# Side-chain swaps in a minibinder for a Meloidogyne BTB domain-containing protein

The target is a BTB domain-containing protein from Meloidogyne.

Target sequence: MDMFKHETFTDCVIEIGDEKINAHRSVLAQNSKVFYKMLEQEGMIEAQNGEIKIVDCSFECFRAMIEYFYSGEIDKIILKNSVIELFGIAHKYEVLNLMGICERFMISNIGN

Starting binder sequence: NEAAKMLKELKKLIKQITARMRERVREYREKGVPPEAIRRLRRRTFTYIRILIRIYREIRAASQ

All structures and binding outcomes here are predictions, with no measurements behind them.

## Tyr48 to Met

Each mutant is made from and compared with the parent, the best design so far, initially the starting binder. The first swaps Tyr48, on the binder's second helix, for Met. The tyrosine rests against the target's Phe87 and His91.

The mutant ranks far worse and cannot be placed reliably on the target. A flexible methionine may be a poor substitute for a flat ring against these aromatic neighbours.

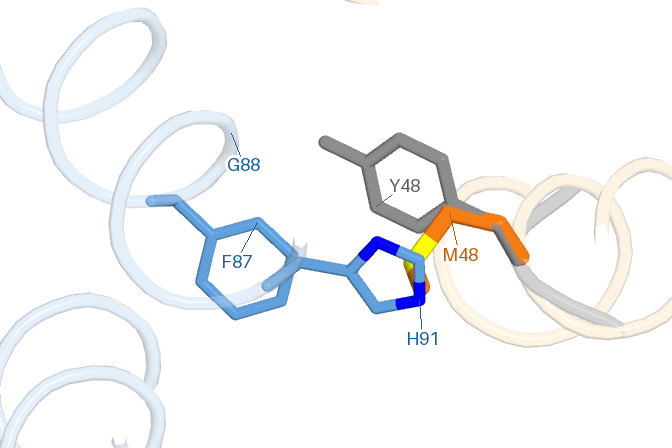
Tyr48 to Met, overlaid on the parent's pose near Phe87, Gly88 and His91, with the old side chain gray, the new one orange and target residues blue. In every panel, a dashed line is a polar contact in that particular model; only those that persist from model to model count as bonds in the text.

## Leu10 to Ile

Binder Leu10, on the first helix, lies against the target's Ile84. Swapping it for Ile gives a poorer predicted binder with an uncertain pose. Both residues are hydrophobic, so shape may matter: isoleucine branches closer to the backbone.

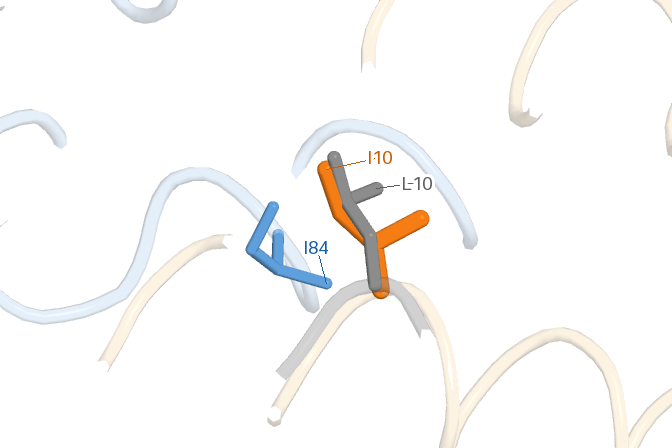
Leu10 to Ile beside the target's Ile84.

## Ala3 to Glu

Near the start of the first helix, Ala3 touches the target's Ile110. Glu here is predicted to diminish binding sharply, and no dependable pose emerges. A longer, charged side chain probably suits this nonpolar contact poorly.

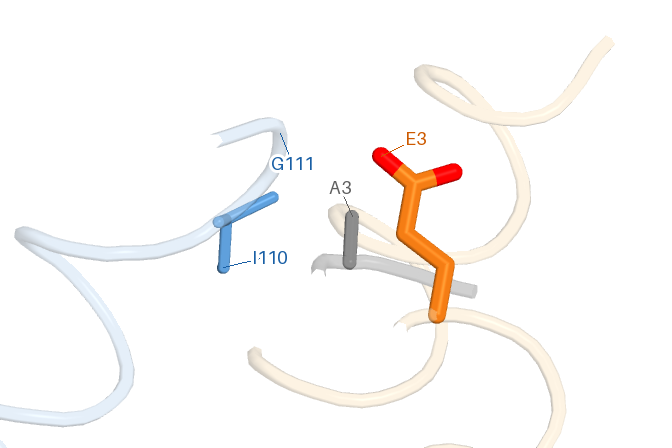
Ala3 to Glu near the target's Ile110 and Gly111.

## Tyr48 to Glu, Ile55 to Thr and Ile59 to Thr

These swaps all fall on the second helix. In the parent, Tyr48 meets the target's Phe87 and His91, Ile55 meets Phe87, Glu103 and Met106, and Ile59 meets Met106, Ile107 and Ile110.

The mutant is far inferior by the score, with its placement unresolved. Making so much of a hydrophobic face polar is a plausible cause, though no single swap can be blamed.

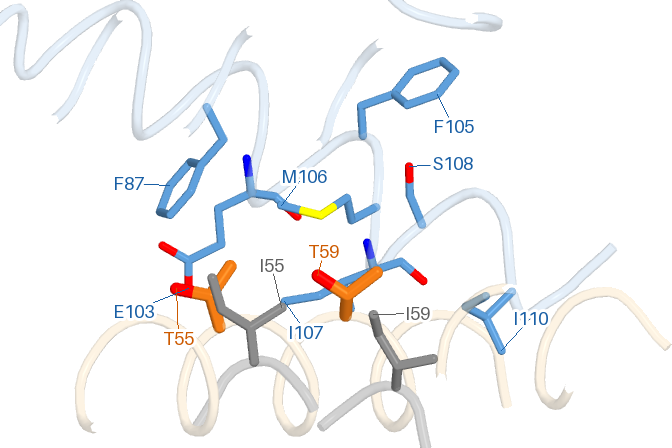
Ile55 to Thr and Ile59 to Thr, overlaid on the parent's pose near the target's Phe87, Glu103, Met106, Ile107 and Ile110.

## Tyr48 to Lys

Lys replaces the binder ring that lies on the target's Phe87 and His91. This swap is expected to hurt, and the pose is uncertain. In this parent, a flexible, charged chain apparently cannot reproduce the tyrosine's packing.

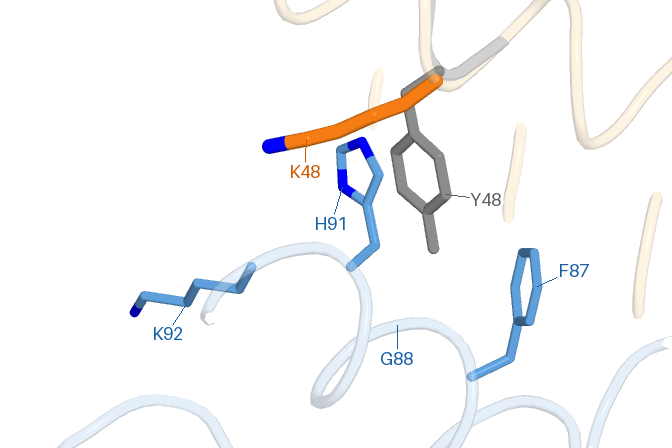
Tyr48 to Lys, overlaid on the parent's pose near the target's Phe87, Gly88, His91 and Lys92.

## Glu58 to Leu, Ile59 to Val and Ser63 to Ile

At the end of the second helix, Glu58 leans on the target's Ile107, close to the like-charged Glu103. Ile59 contacts Met106, Ile107 and Ile110, while Ser63 only grazes Ile110.

The mutant ranks worse. It adopts a different pose, in which Leu58 reaches Ile110 but neither Val59 nor Ile63 holds a lasting contact. Any relief from charge repulsion may be outweighed by the lost packing.

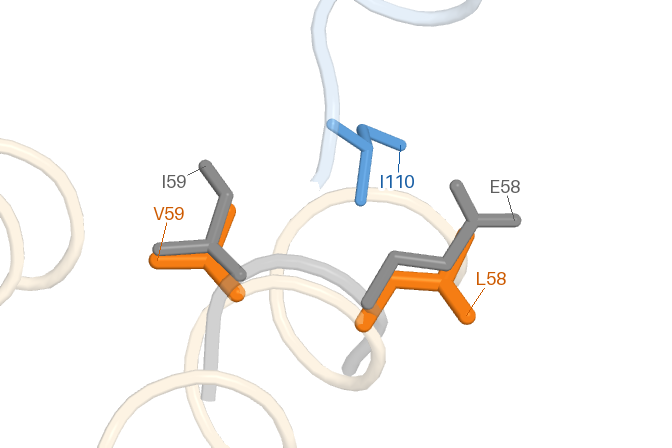
Ile59 to Val and Glu58 to Leu near the target's Ile110, with the parent overlaid on the mutant's pose.

## Glu2 to Tyr, Leu10 to Asp and Glu58 to Ile

Binder Glu2 brushes the target's Ile110, Leu10 sits against Ile84, and Glu58 touches Ile107 near Glu103. Together the swaps yield a much poorer predicted binder with no trustworthy pose. A charge facing Ile84 is a reasonable suspect, given that even Ile fares poorly at position 10, but its effect is not isolated.

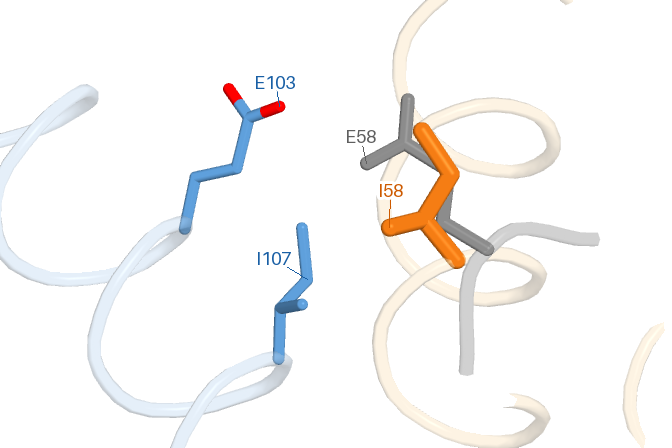
Glu58 to Ile, overlaid on the parent's pose near the target's Glu103 and Ile107.

## Met6 to His, Tyr48 to Glu and Ser63 to Ile

Met6, on the first helix, contacts the target's Met106. Tyr48 covers Phe87 and His91, and Ser63 skims Ile110.

The mutant ranks about level with the parent, which is retained. The binder shifts, so that His6 meets Ile84, Glu48 hydrogen-bonds to His91 and touches Met99, and Ile63 finds no stable partner. Binder Leu13 gains the target's Phe87, while Ile17 and Arg20 gain His91. These additions may offset the loss of Ala3 on Ile110, Ile51 on Phe87 and the salt bridge from Arg54 to Glu103.

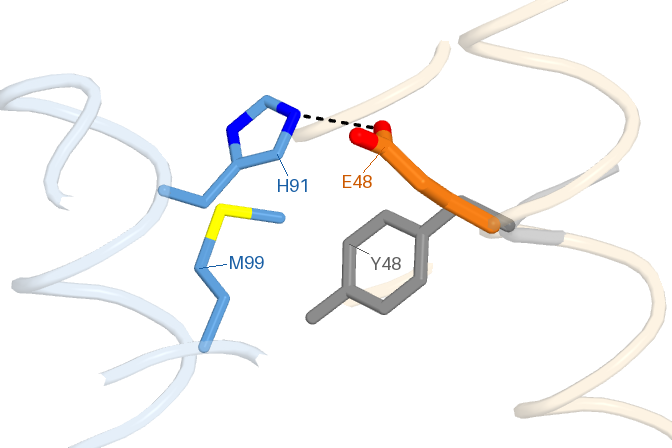
Tyr48 to Glu near the target's His91 and Met99, with the parent overlaid on the mutant's pose.

## Thr47 to Asp

Thr47, on the binder's second helix, has no persistent contact with the target. Swapping it for Asp is predicted to boost binding, and this mutant becomes the parent. Asp47 has no persistent partner either, so the contacts leave the gain unexplained.

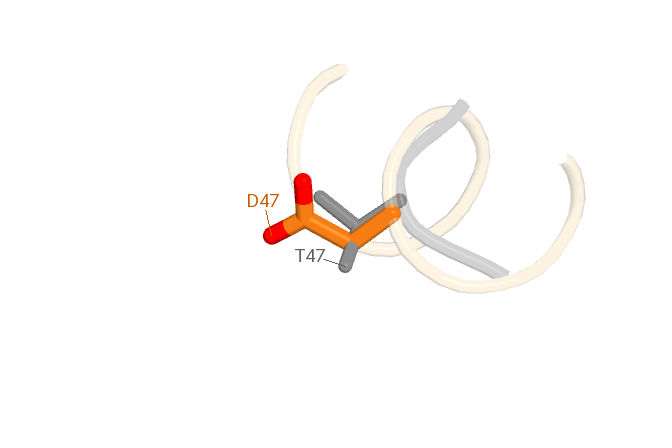
Thr47 to Asp, with no target residue close enough to be drawn.

## Leu10 to Phe, Ile55 to Arg and Ala62 to Asp

Binder Leu10 rests on the target's Ile84, Ile55 spans Phe87, Glu103 and Met106, and Ala62 now only grazes Ile110. The combination ranks far worse and lacks a reliable pose. Although Arg could in principle pair with Glu103, added bulk and charge along a largely nonpolar surface probably disrupt the fit. The individual effects cannot be separated.

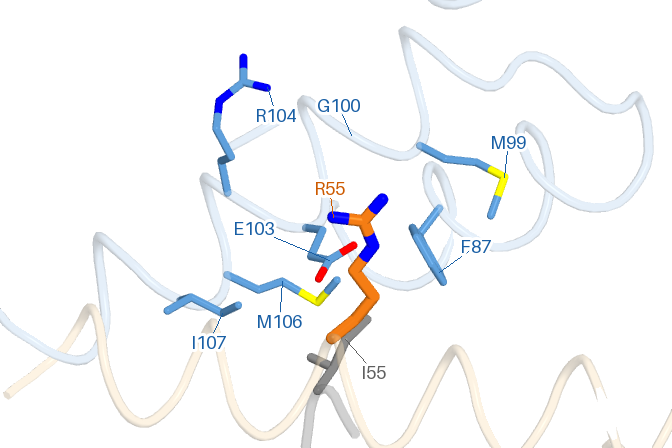
Ile55 to Arg, overlaid on the parent's pose near target residues including Phe87, Glu103 and Met106.

## Tyr48 to Leu

In the Asp47 parent, Tyr48 still lies on the target's Phe87 and His91. Leu in its place is expected to hurt considerably, and the binder's position becomes uncertain. With these surrounding residues, hydrophobicity alone seems insufficient to replace the ring.

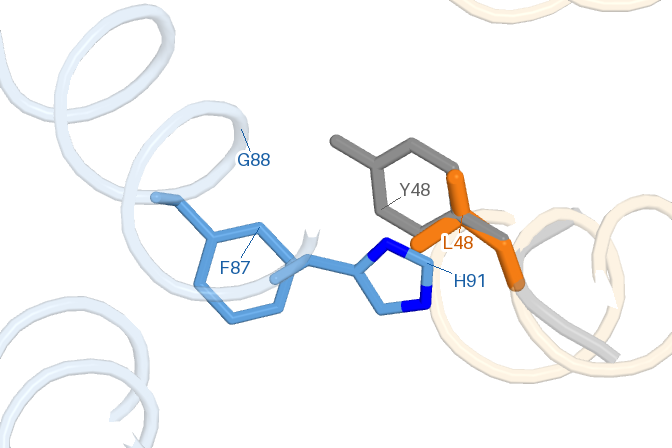
Tyr48 to Leu, overlaid on the parent's pose near the target's Phe87, Gly88 and His91.

## Ile59 to Val

Binder Ile59 currently touches the target's Met106 and Ile110. Shortening it to Val leaves predicted binding essentially unchanged, and the parent stands. Valine keeps both contacts, suggesting that the extra carbon is dispensable.

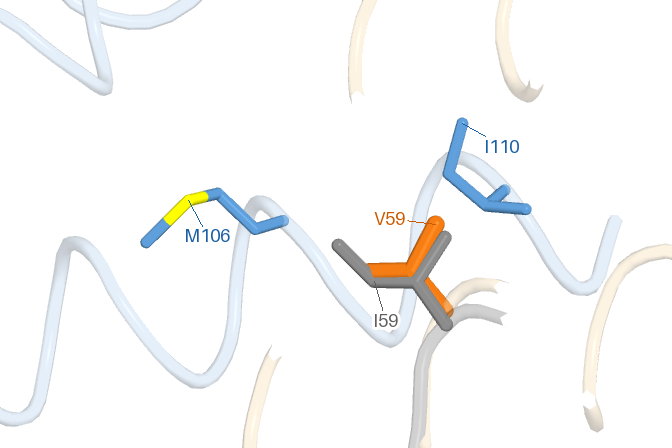
Ile59 to Val beside the target's Met106 and Ile110.

## Glu9 to Gln, Arg44 to Glu and Tyr48 to Leu

Glu9, on the first helix, lies against the target's Ile84. On the second, Arg44 hydrogen-bonds to the backbone of His91 and forms a salt bridge with Glu94, while Tyr48 contacts Phe87 and His91.

The mutant is comparable by the score and is not carried forward. In a shifted pose, Gln9 keeps Ile84, Glu44 has no steady partner, and Leu48 meets Phe87 and Met99. Binder Leu13, Ile17 and Arg20 pick up the target's Phe87, His91 and Gly88 backbone, respectively. Meanwhile Met6 leaves Met106, Ile51 leaves Phe87, and Arg54 loses Glu103. Gains and losses appear to balance, and the cost of Leu48 evidently depends on its company.

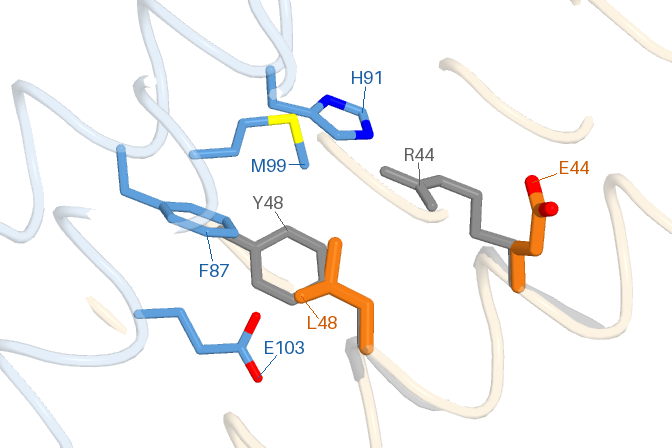
Tyr48 to Leu and Arg44 to Glu near the target's Phe87, His91, Met99 and Glu103, with the parent overlaid on the mutant's pose.

## Glu2 to Ala, Leu13 to Ala and Ile59 to Val

Binder Glu2 and Leu13 make only glancing contact with the target's Ile110 and Ile84, respectively, while Ile59 rests on Met106 and Ile110.

The result is a better predicted binder, and it becomes the parent. Ala2 brushes Asn112, Ala13 still skims Ile84, and Val59 settles against Ile107. Binder Tyr48 now also packs against Gly88 and hydrogen-bonds to its backbone, whereas Glu9 loses Ile84 and Arg44 loses His91 and Glu94. Smaller side chains may let the helices seat differently. Val59 alone is neutral, which points to the alanines or the combination.

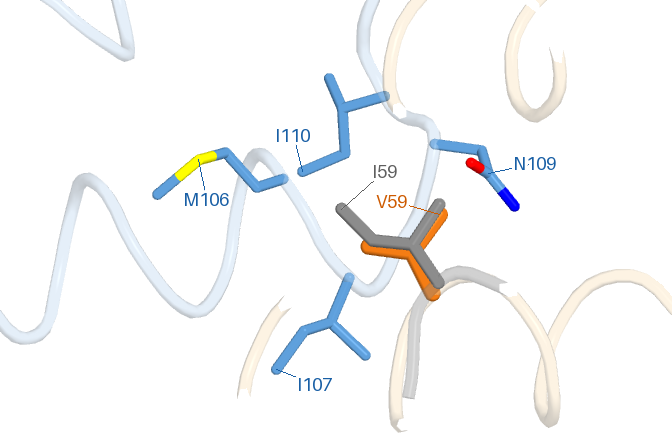
Ile59 to Val near the target's Met106, Ile107, Asn109 and Ile110.

## Tyr48 to Leu, with Ala2, Ala13 and Val59 present

In this parent, Tyr48 touches the target's Phe87, Gly88 and His91 and hydrogen-bonds to the Gly88 backbone. With Leu there, the mutant ranks better and takes over as parent.

Leu48 keeps the packing without the hydrogen bond. Binder Ala13 now sits properly against the target's Ile84, and Asp47 gains a hydrogen bond to His91. The same swap is strongly unfavorable before the preceding changes, so they may permit a closer fit that the smaller leucine completes.

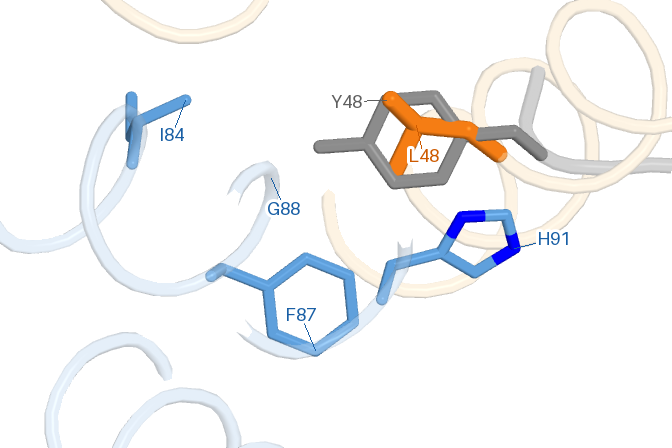
Tyr48 to Leu among the target's Ile84, Phe87, Gly88 and His91.

## Ile55 to Trp

Binder Ile55 sits among the target's Phe87, Glu103 and Met106. The Trp mutant is inferior by the score and is set aside. Tryptophan keeps those neighbours, but binder Ala13 loses Ile84, Leu52 loses Phe87, and Glu58 moves away from Glu103. The large ring probably props the surfaces apart.

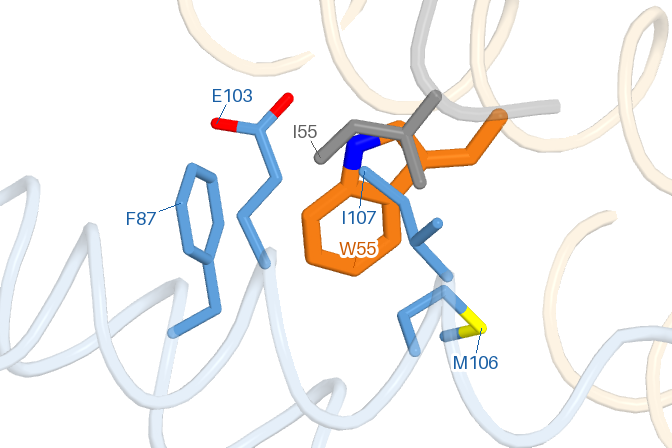
Ile55 to Trp near the target's Phe87, Glu103, Met106 and Ile107.

## The best design

The best design carries Glu2 to Ala, Leu13 to Ala, Thr47 to Asp, Tyr48 to Leu and Ile59 to Val. It ranks far better than the starting binder, and its interface is modelled with confidence.

Final binder sequence: NAAAKMLKELKKAIKQITARMRERVREYREKGVPPEAIRRLRRRTFDLIRILIRIYREVRAASQ

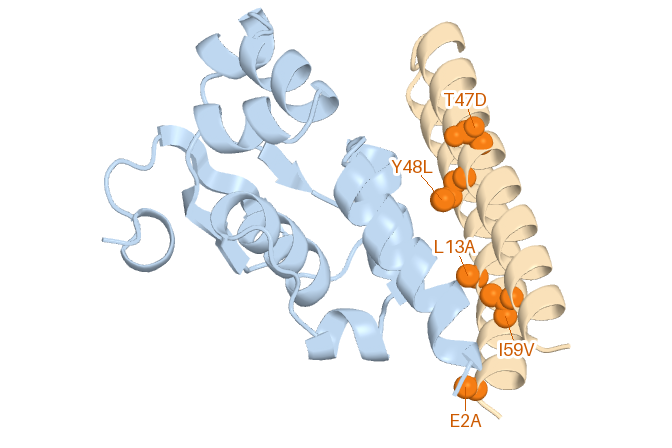
The final complex, with the target pale blue, the binder pale orange and side chains that differ from the start as orange spheres.

## What the target wants

The predictions favor a hydrophobic binder face of modest side chains laid across the target's helices. On the first binder helix, Met6, Leu10 and Ala13 cover the target's Ile84, Met6 also reaches Met106, and Ala3 meets Ile110. On the second, Leu48, Ile51, Leu52 and Ile55 surround Phe87, Ile55 extends to Glu103 and Met106, and Val59 meets Ile107 and Ile110.

Polar pairs complete the modelled interface: binder Arg24 with the target's Asp56, Asp47 with His91, and Arg54 with Glu103. Binder Glu58 remains near Glu103 despite their like charges, and neither combination that replaces it ranks better.

The predictions favor keeping position 3 small and nonpolar, Leu at 10, Ile at 55, and a branched aliphatic residue at 59. They argue against Glu at 3, Ile at 10, Trp at 55, and several polar swaps at once on the hydrophobic face. Position 48 depends on context: Tyr outranks Met and Lys in the starting binder, and Leu outranks Tyr only once Ala2, Ala13 and Val59 have joined Asp47.